# Binding a tetratricopeptide repeat protein with a minibinder

The target was a tetratricopeptide repeat protein.

Target sequence: METNLNNLYLFRALDAYPYELEKAVEALNYALSYDPENAKALHLMAKICDEQLNDFNAAKDFYERALASRMDIPDLYPDYIRFLINNDAPEEAQRLIDFAKSVRGIDKAGIAIVQAQLFESLNQFSEAEKAVKEAKQLALNEGFISFADTMLSRLKRKRKVQENEKRVQEHQSKKEEEANKTNWFQNRLNSLL

Starting minibinder sequence: GEAEKARVHPVFVKAVGLYFDYKEAISRGASQEEIDEALRNLVDYLKSGEFKDALRIMGAAELLDILKDDFNTNEEVNKVMRPLMYAFFKWWLR

Here is the predicted structure of the unmutated complex.
């Protein structure tokens, strides 16, 4: 009986999300009252708290509980890792990526993509490109490869912009350094004369 | 720090692998003998000195108490695994 009601409430939540948010949350609360460890319900609550409510502490708690309850939900690791990236926790994101790579049966291509997303968020575009290329080598479908190629194109453009900005900054710094050396030398001469 | 994480990481990877072996045996409808063997492998490892040492390294020695009892059903295994994994991820991500 409770399993049937729990499945019903989870179905209602999935049907209502994301457009009827209050209905989705109400249904999830009922599902969790019957089974507090329902990993799919916990996962959806985490996404709602993150994406709709901007409640970092609640989202993190729901992600932690979902992962502890069931470590084999396909979307859970990428969603949790992206949540950490988007909420300024890159060290935690990297640590979760590192663990996920060791989990038997993990979607290694999907993890490589979130690794690339982490590097992109840190403006490490060369490393991000490397991670996307790894994901492509692991991929089995054309939709994923097409997505990865679009991402590589974006990262390449961002890397070129960053390299150009660095080159321009280095040129300006050399001009300022040369001007400072000239001023120092001239000031030294003037003080001796 | 990093040395402690390097010591604990393979322990929890192994524990998770044994847990998945048990869950997969149940899911595919394996013989009771196969399910019981997967359960013994998991329980023996969780009660091993190696796993208990990992809990001590994590500063989670209070969790040693949940390992003292027998756990022989899927529900009992889940009740043990959840707090262990919760503590591990909270520690690992810091």
């Amino acid at each position: 009986m409770e399993t049937n009601l729990n499945n019903l409430y989870l179905f209602r939540a999935l049907d209502a999300y994301p457009y009827e948010l209050e209905k989705a949350v109400e249904a999830l609360n009922y599902a969790l009252s019957y089974d507090p460890e329902n990993a799919k319900a916990l996962h959806l609550m985490a996404k709602i708290c993150d994406e709709q409510l901007n409640d970092f502490n609640a989202a993190k708690d729901f992600y932690e509980r979902a992962l502890a309850s069931r470590m084999d939900i396909p979307d859970l690791y990428p969603d949790y890792i992206r949540f950490l990236i988007n909420n300024d926790a890159p060290e935690e994101a990297q640590r979760l990526i590192d663990f996920a790579k060791s989990v038997r049966g993990i979607d290694k291509a999907g993890i490589a993509i979130v690794q690339a997303q982490l590097f992109e968020s840190l403006n490490q575009f060369s490393e991000a490109e490397k991670a996307v290329k790894e994901a492509k080598q692991l991929a089995l479908n054309e939709g994923f490869i097409s997505f990865a190629d679009t991402m590589l194109s974006r990262l390449k453009r961002k890397r070129k912009v960053q390299e150009n900005e660095k080159r321009v900054q280095e040129h300006q710094s050399k001009k300022e350094e040369e001007a400072n050396k000239t001023n120092w030398f001239q000031n030294r001469l003037n003080s001796l004369l | 720090g990093e040395a402690e994480k390097a010591r604990v990481h393979p322990v929890f990877v192994k524990a998770v692998g044994l847990y998945f072996d048990y869950k997969e045996a149940i899911s595919r409808g394996a013989s009771q003998e196969e399910i019981d063997e997967a359960l013994r492998n998991l329980v023996d490892y969780l009660k091993s000195g190696e796993f208990k040492d990992a809990l001590r390294i994590m500063g989670a020695a209070e969790l040693l108490d949940i390992l003292k009892d027998d756990f022989n059903t899927n529900e009992e295994v889940n009740k043990v695994m959840r707090p262990l994994m919760y503590a591990f991820f909270k520690w690992w991500l810091r």

All structures and binding changes were computed rather than measured, reflecting how a structure prediction model judged each variant's interface.

## Along the binder's fifth helix

The N74L mutation was predicted to boost binding, and the mutant became the parent. Neither asparagine nor leucine at this position in helix 5 kept a persistent contact with the target. Elsewhere, binder Met85 lost its packing against target Ala68, and binder Lys23 approached the like-charged target Arg70. These shifts did not explain the gain, which may have arisen within the binder, since leucine generally favors a helix more than asparagine does.

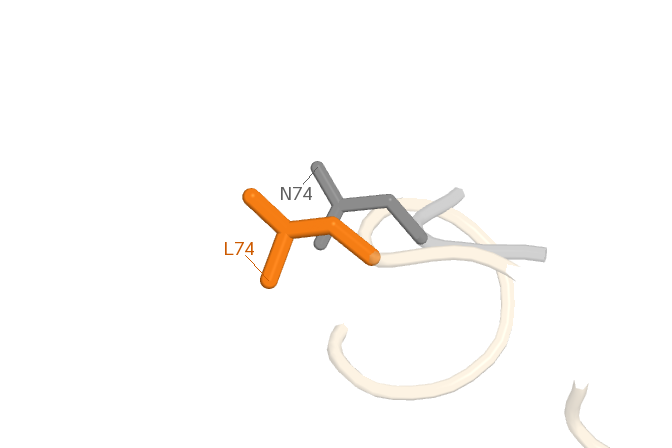
N74L, with the old side chain in gray and the new in orange; target residues, blue in the close-ups, are too distant to appear here. Here and below, any dashes link polar atoms that lie close in one sampled model; the text counts only contacts that most of the models share.

With F88M, predicted affinity fell sharply, and the parent was kept. Binder Phe88 had rested against target Phe99, whereas the mutant could not be placed reliably on the target. Methionine is also hydrophobic, but its flexible chain was probably a poor substitute for a broad, rigid ring against an aromatic partner.

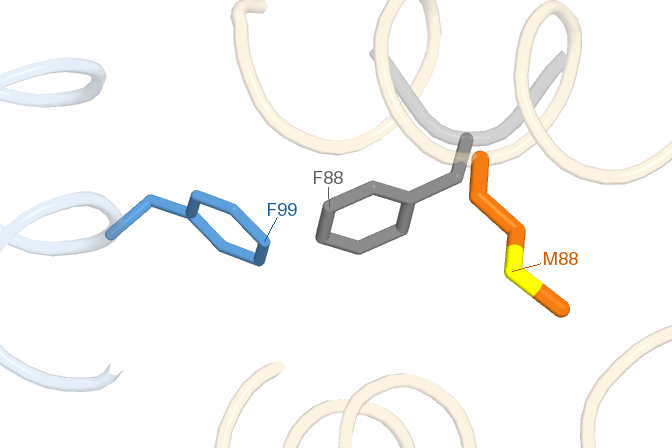
F88M beside target Phe99.

The K90G mutant was expected to be a much weaker binder and was set aside. Binder Lys90 had lain against target Glu64 and formed a salt bridge with it, while glycine made no lasting contact. Besides removing the charge pair, glycine may have loosened the helix through its greater backbone freedom.

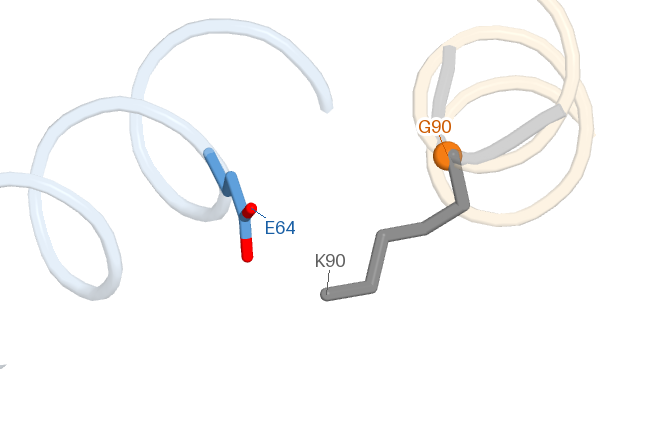
K90G beside target Glu64.

## Charged and polar contacts of both helices

E2P, at the start of helix 1, left predicted affinity essentially unchanged and was not adopted. Proline gave up the salt bridge between binder Glu2 and target Arg95. Meanwhile, binder Arg82 gained a salt bridge to target Glu37, and binder Tyr86 settled against target Glu64. Either the original pair contributed little, as is common for exposed charges, or the new contacts offset its loss.

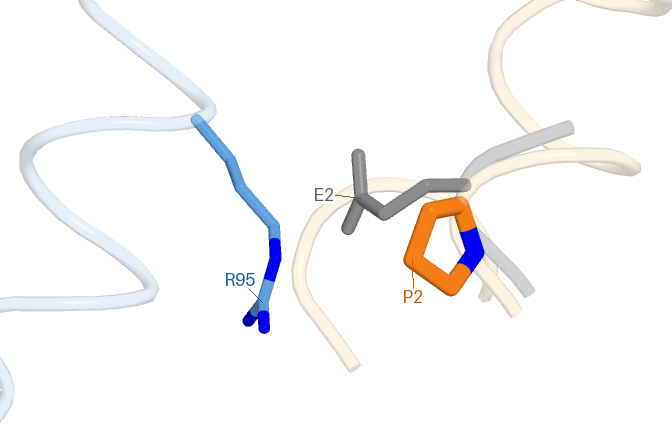
E2P near target Arg95.

In helix 5, R82W was predicted to diminish binding greatly, so arginine stayed. Binder Arg82 had leaned on target Glu37, and tryptophan touched that residue as well as target Ala68 and Ser69. The wider contact apparently could not make up for replacing a flexible, positive side chain with a bulky, neutral one next to an acid.

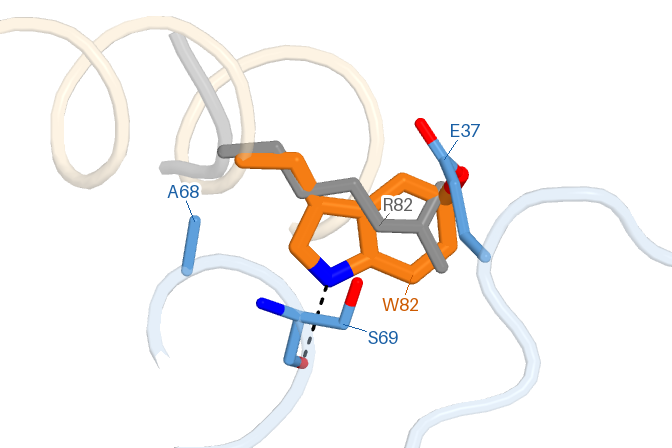
R82W with target Glu37, Ala68 and Ser69.

Predicted affinity was far lower for D21M in helix 1, and the mutant was discarded. Binder Asp21 had formed a salt bridge with target Arg104, which methionine only grazed. Binder Glu24 lost its bridge to the same arginine, suggesting that the two acids worked together. New packing of binder Val13 against target Phe99 and binder Met85 against target Ala68 did not compensate.

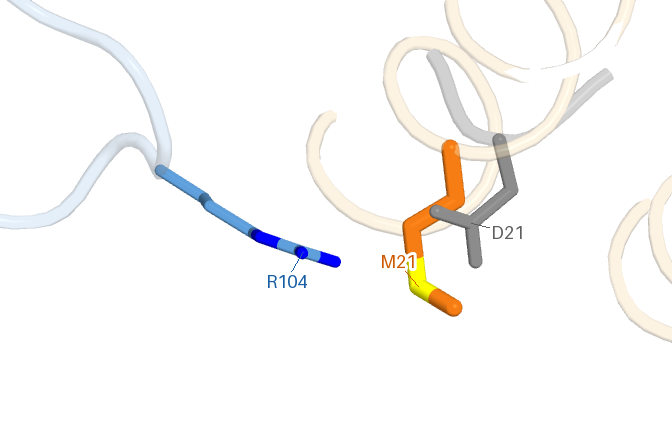
D21M beside target Arg104.

H9R, in the same helix, brought a large decrease in predicted affinity and was not kept. Binder His9 had only brushed target Asp98, Phe99 and Ser102, whereas arginine formed hydrogen bonds to the Asp98 backbone and to Ser102. These contacts did not account for the loss, although confining a long, charged side chain may have cost more than the bonds returned.

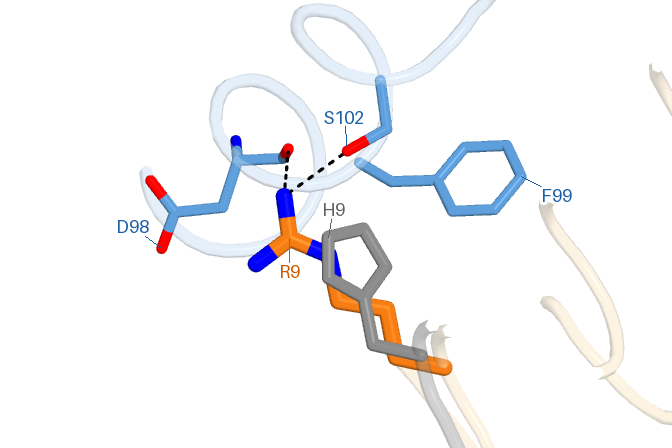
H9R with target Asp98, Phe99 and Ser102.

The G17E mutant was expected to bind about as well as the parent, which was retained. Binder Gly17, also in helix 1, had scarcely reached target Arg104. Glutamate formed a salt bridge with it, and binder Tyr86 gained contact with target Glu64. With binder Asp21 and Glu24 already paired to that arginine in the parent, another acid probably had little to add.

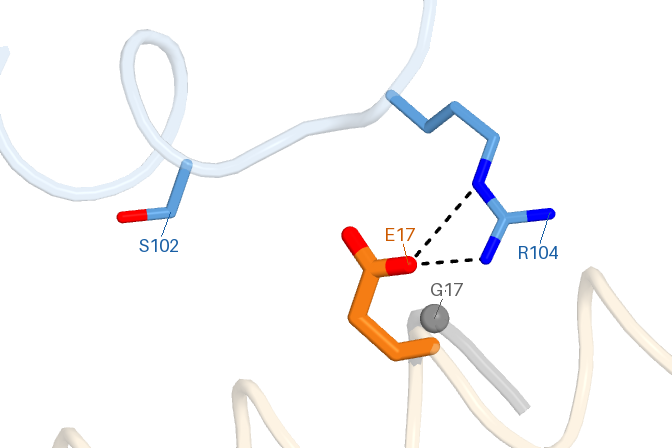
G17E near target Ser102 and Arg104.

## The hydrophobic face of helix 5

Predicted affinity fell steeply with F89Y, and phenylalanine was retained. Binder Phe89 had nestled among target Leu67, Met71 and Phe99, but the mutant yielded no dependable binding arrangement. Tyrosine differs only by a hydroxyl, so a likely cause was the cost of burying a polar group in these nonpolar surroundings.

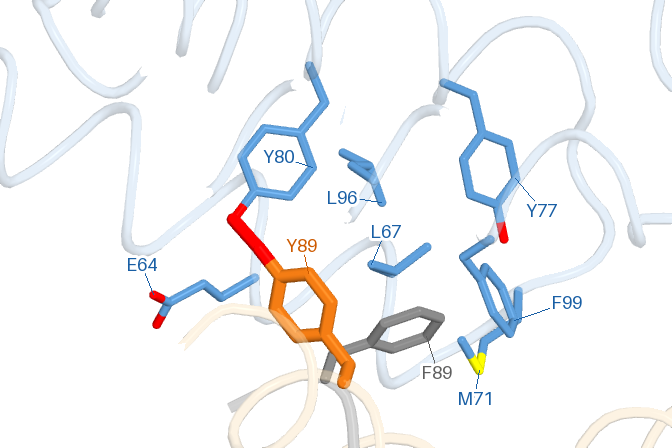
F89Y amid target residues including Leu67, Met71, Tyr77, Tyr80 and Phe99.

L93W was predicted to diminish binding severely and was dropped. Binder Leu93 had fitted against target Glu92, Arg95 and Leu96. The mutant's position on the target was too uncertain for new contacts to be assigned, but the indole ring may have been too large for a space that accommodated leucine.

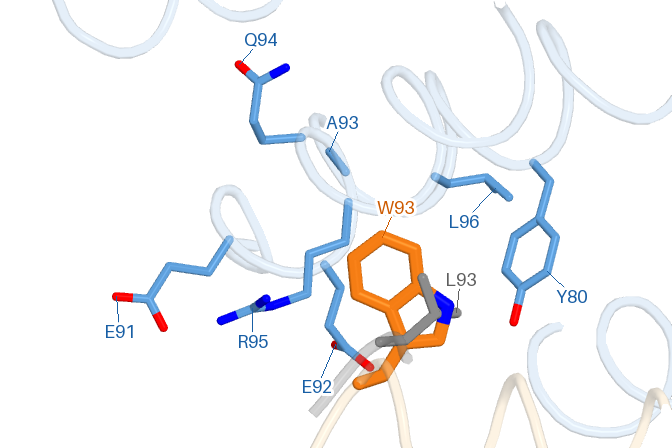
L93W laid onto the parent's pose, near target Tyr80, Glu92, Arg95 and Leu96.

For M85S, predicted affinity stayed about level, and the parent remained in place. Binder Met85 had contacted target Met71. Serine kept that contact, touched target Ala68 and formed a hydrogen bond to the backbone of target Leu67, while binder Tyr19 lost its contact with Met71. The gains and losses seemed to balance, suggesting that a large hydrophobic residue was not essential here.

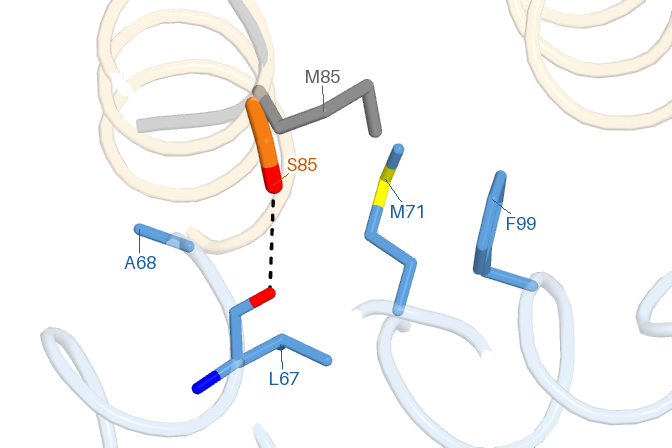
M85S with target Leu67, Ala68, Met71 and Phe99.

## Around target Arg95, Glu64 and Met71

Predicted affinity rose with W92Y, which joined N74L in the parent. Binder Trp92, near the end of helix 5, had lain against target Arg95 and hydrogen-bonded to its backbone. Tyrosine preserved the packing and bonded to Arg95 through its own backbone. Binder His9, Val13 and Val16 all gained contact with target Phe99, although binder Tyr86 parted from target Ala68 and binder Leu93 from target Glu92. The smaller ring may have let helix 1 close in on Phe99.

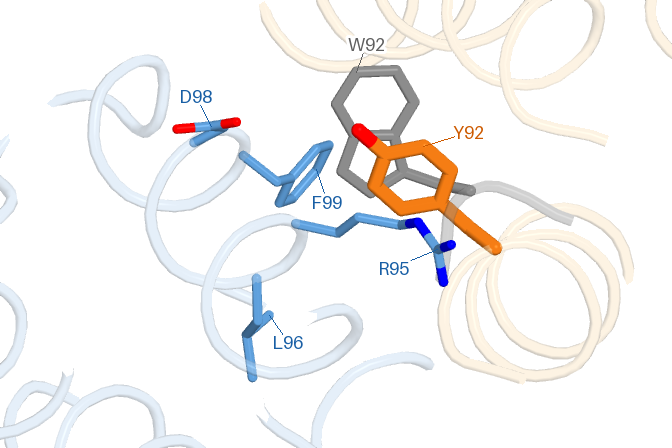
W92Y with target Arg95, Leu96, Asp98 and Phe99.

K90G, repeated on this parent, gave a far lower predicted affinity and was again rejected. Binder Lys90 had rested on target Glu64, now without a salt bridge, and glycine hardly reached it. Binder Leu93 regained target Glu92 and switched its backbone hydrogen bond from target Lys60 to Arg95, while binder Glu24 lost packing against target Arg104. Large losses in both backgrounds pointed to lost packing or a less stable helix more than to the salt bridge alone.

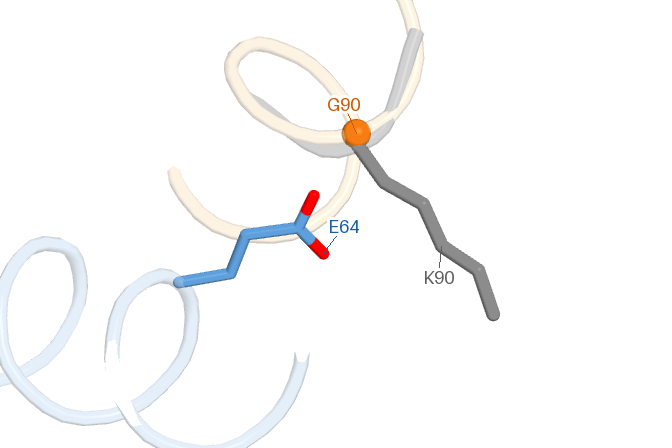
K90G next to target Glu64.

The F20N mutant was expected to be a far weaker binder and was not carried forward. From helix 1, binder Phe20 had spanned target Met71, Asp72, Val103 and Arg104, and asparagine held none of them steadily. Binder Leu93 shifted its contacts as in the preceding mutant. A short, polar amide presumably could not cover the surface that the ring had buried.

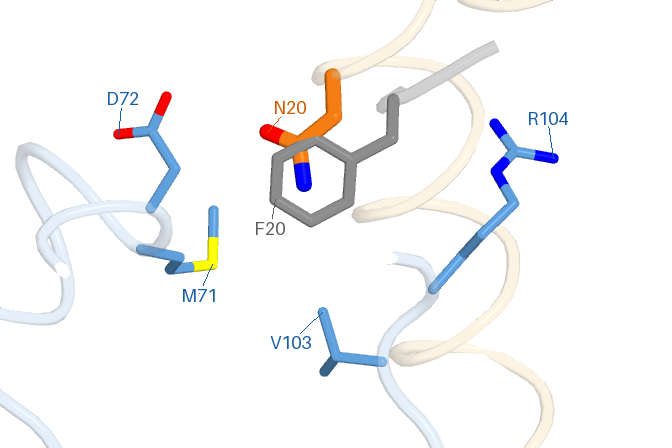
F20N with target Met71, Asp72, Val103 and Arg104.

With Y92F, predicted affinity increased, and the mutant became the parent. Binder Phe92 kept both the packing and the backbone hydrogen bond with target Arg95, so the hydroxyl appeared dispensable. Binder Phe89 gained contact with target Glu64, while binder Val16, Lys90 and Leu93 lost packing against target Phe99, Glu64 and Arg95, respectively. These exchanges offered no clear explanation, though a ring without a polar group may have shed water more easily.

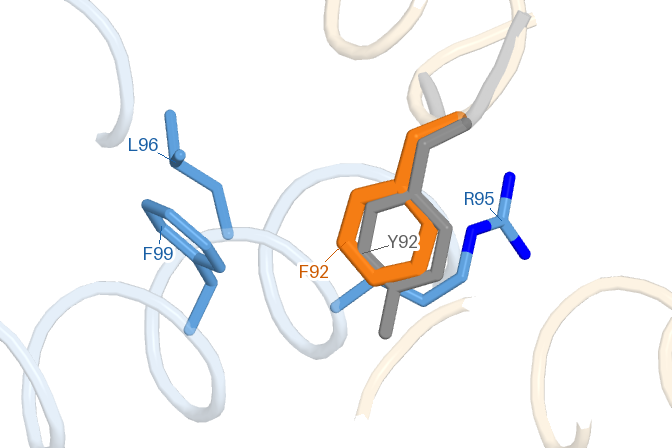
Y92F with target Arg95, Leu96 and Phe99.

## The interface as a whole

The best design carried N74L and W92F, the latter reached by way of tyrosine. Its predicted affinity was much higher than that of the starting design, and its interface was modelled with confidence.

Final sequence: GEAEKARVHPVFVKAVGLYFDYKEAISRGASQEEIDEALRNLVDYLKSGEFKDALRIMGAAELLDILKDDFNTLEEVNKVMRPLMYAFFKWFLR

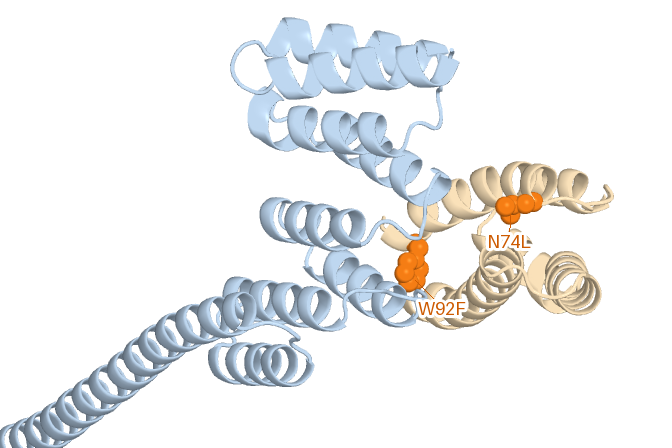
The final complex, with the target in pale blue, the binder in pale orange and the side chains that differ from the start as orange spheres.

The predictions favored a binder that covered the target's nonpolar surface around Leu67, Met71, Leu96 and Phe99 with phenylalanines at binder positions 20, 88 and 89 and leucine at 93. Against target Arg95, binder position 92 did best with phenylalanine, followed by tyrosine and then tryptophan. Around this core, the preferred binder residues were Asp21 facing target Arg104, Arg82 near target Glu37, histidine over arginine at 9 and, away from the target, leucine at 74. Binder positions 2, 17 and 85 tolerated the substitutions tried.

The changes to avoid, by the same predictions, were removing the ring at binder position 20 or 88, adding a hydroxyl at 89, placing tryptophan at 82 or 93, losing the acid at 21 and putting glycine into the helix at 90.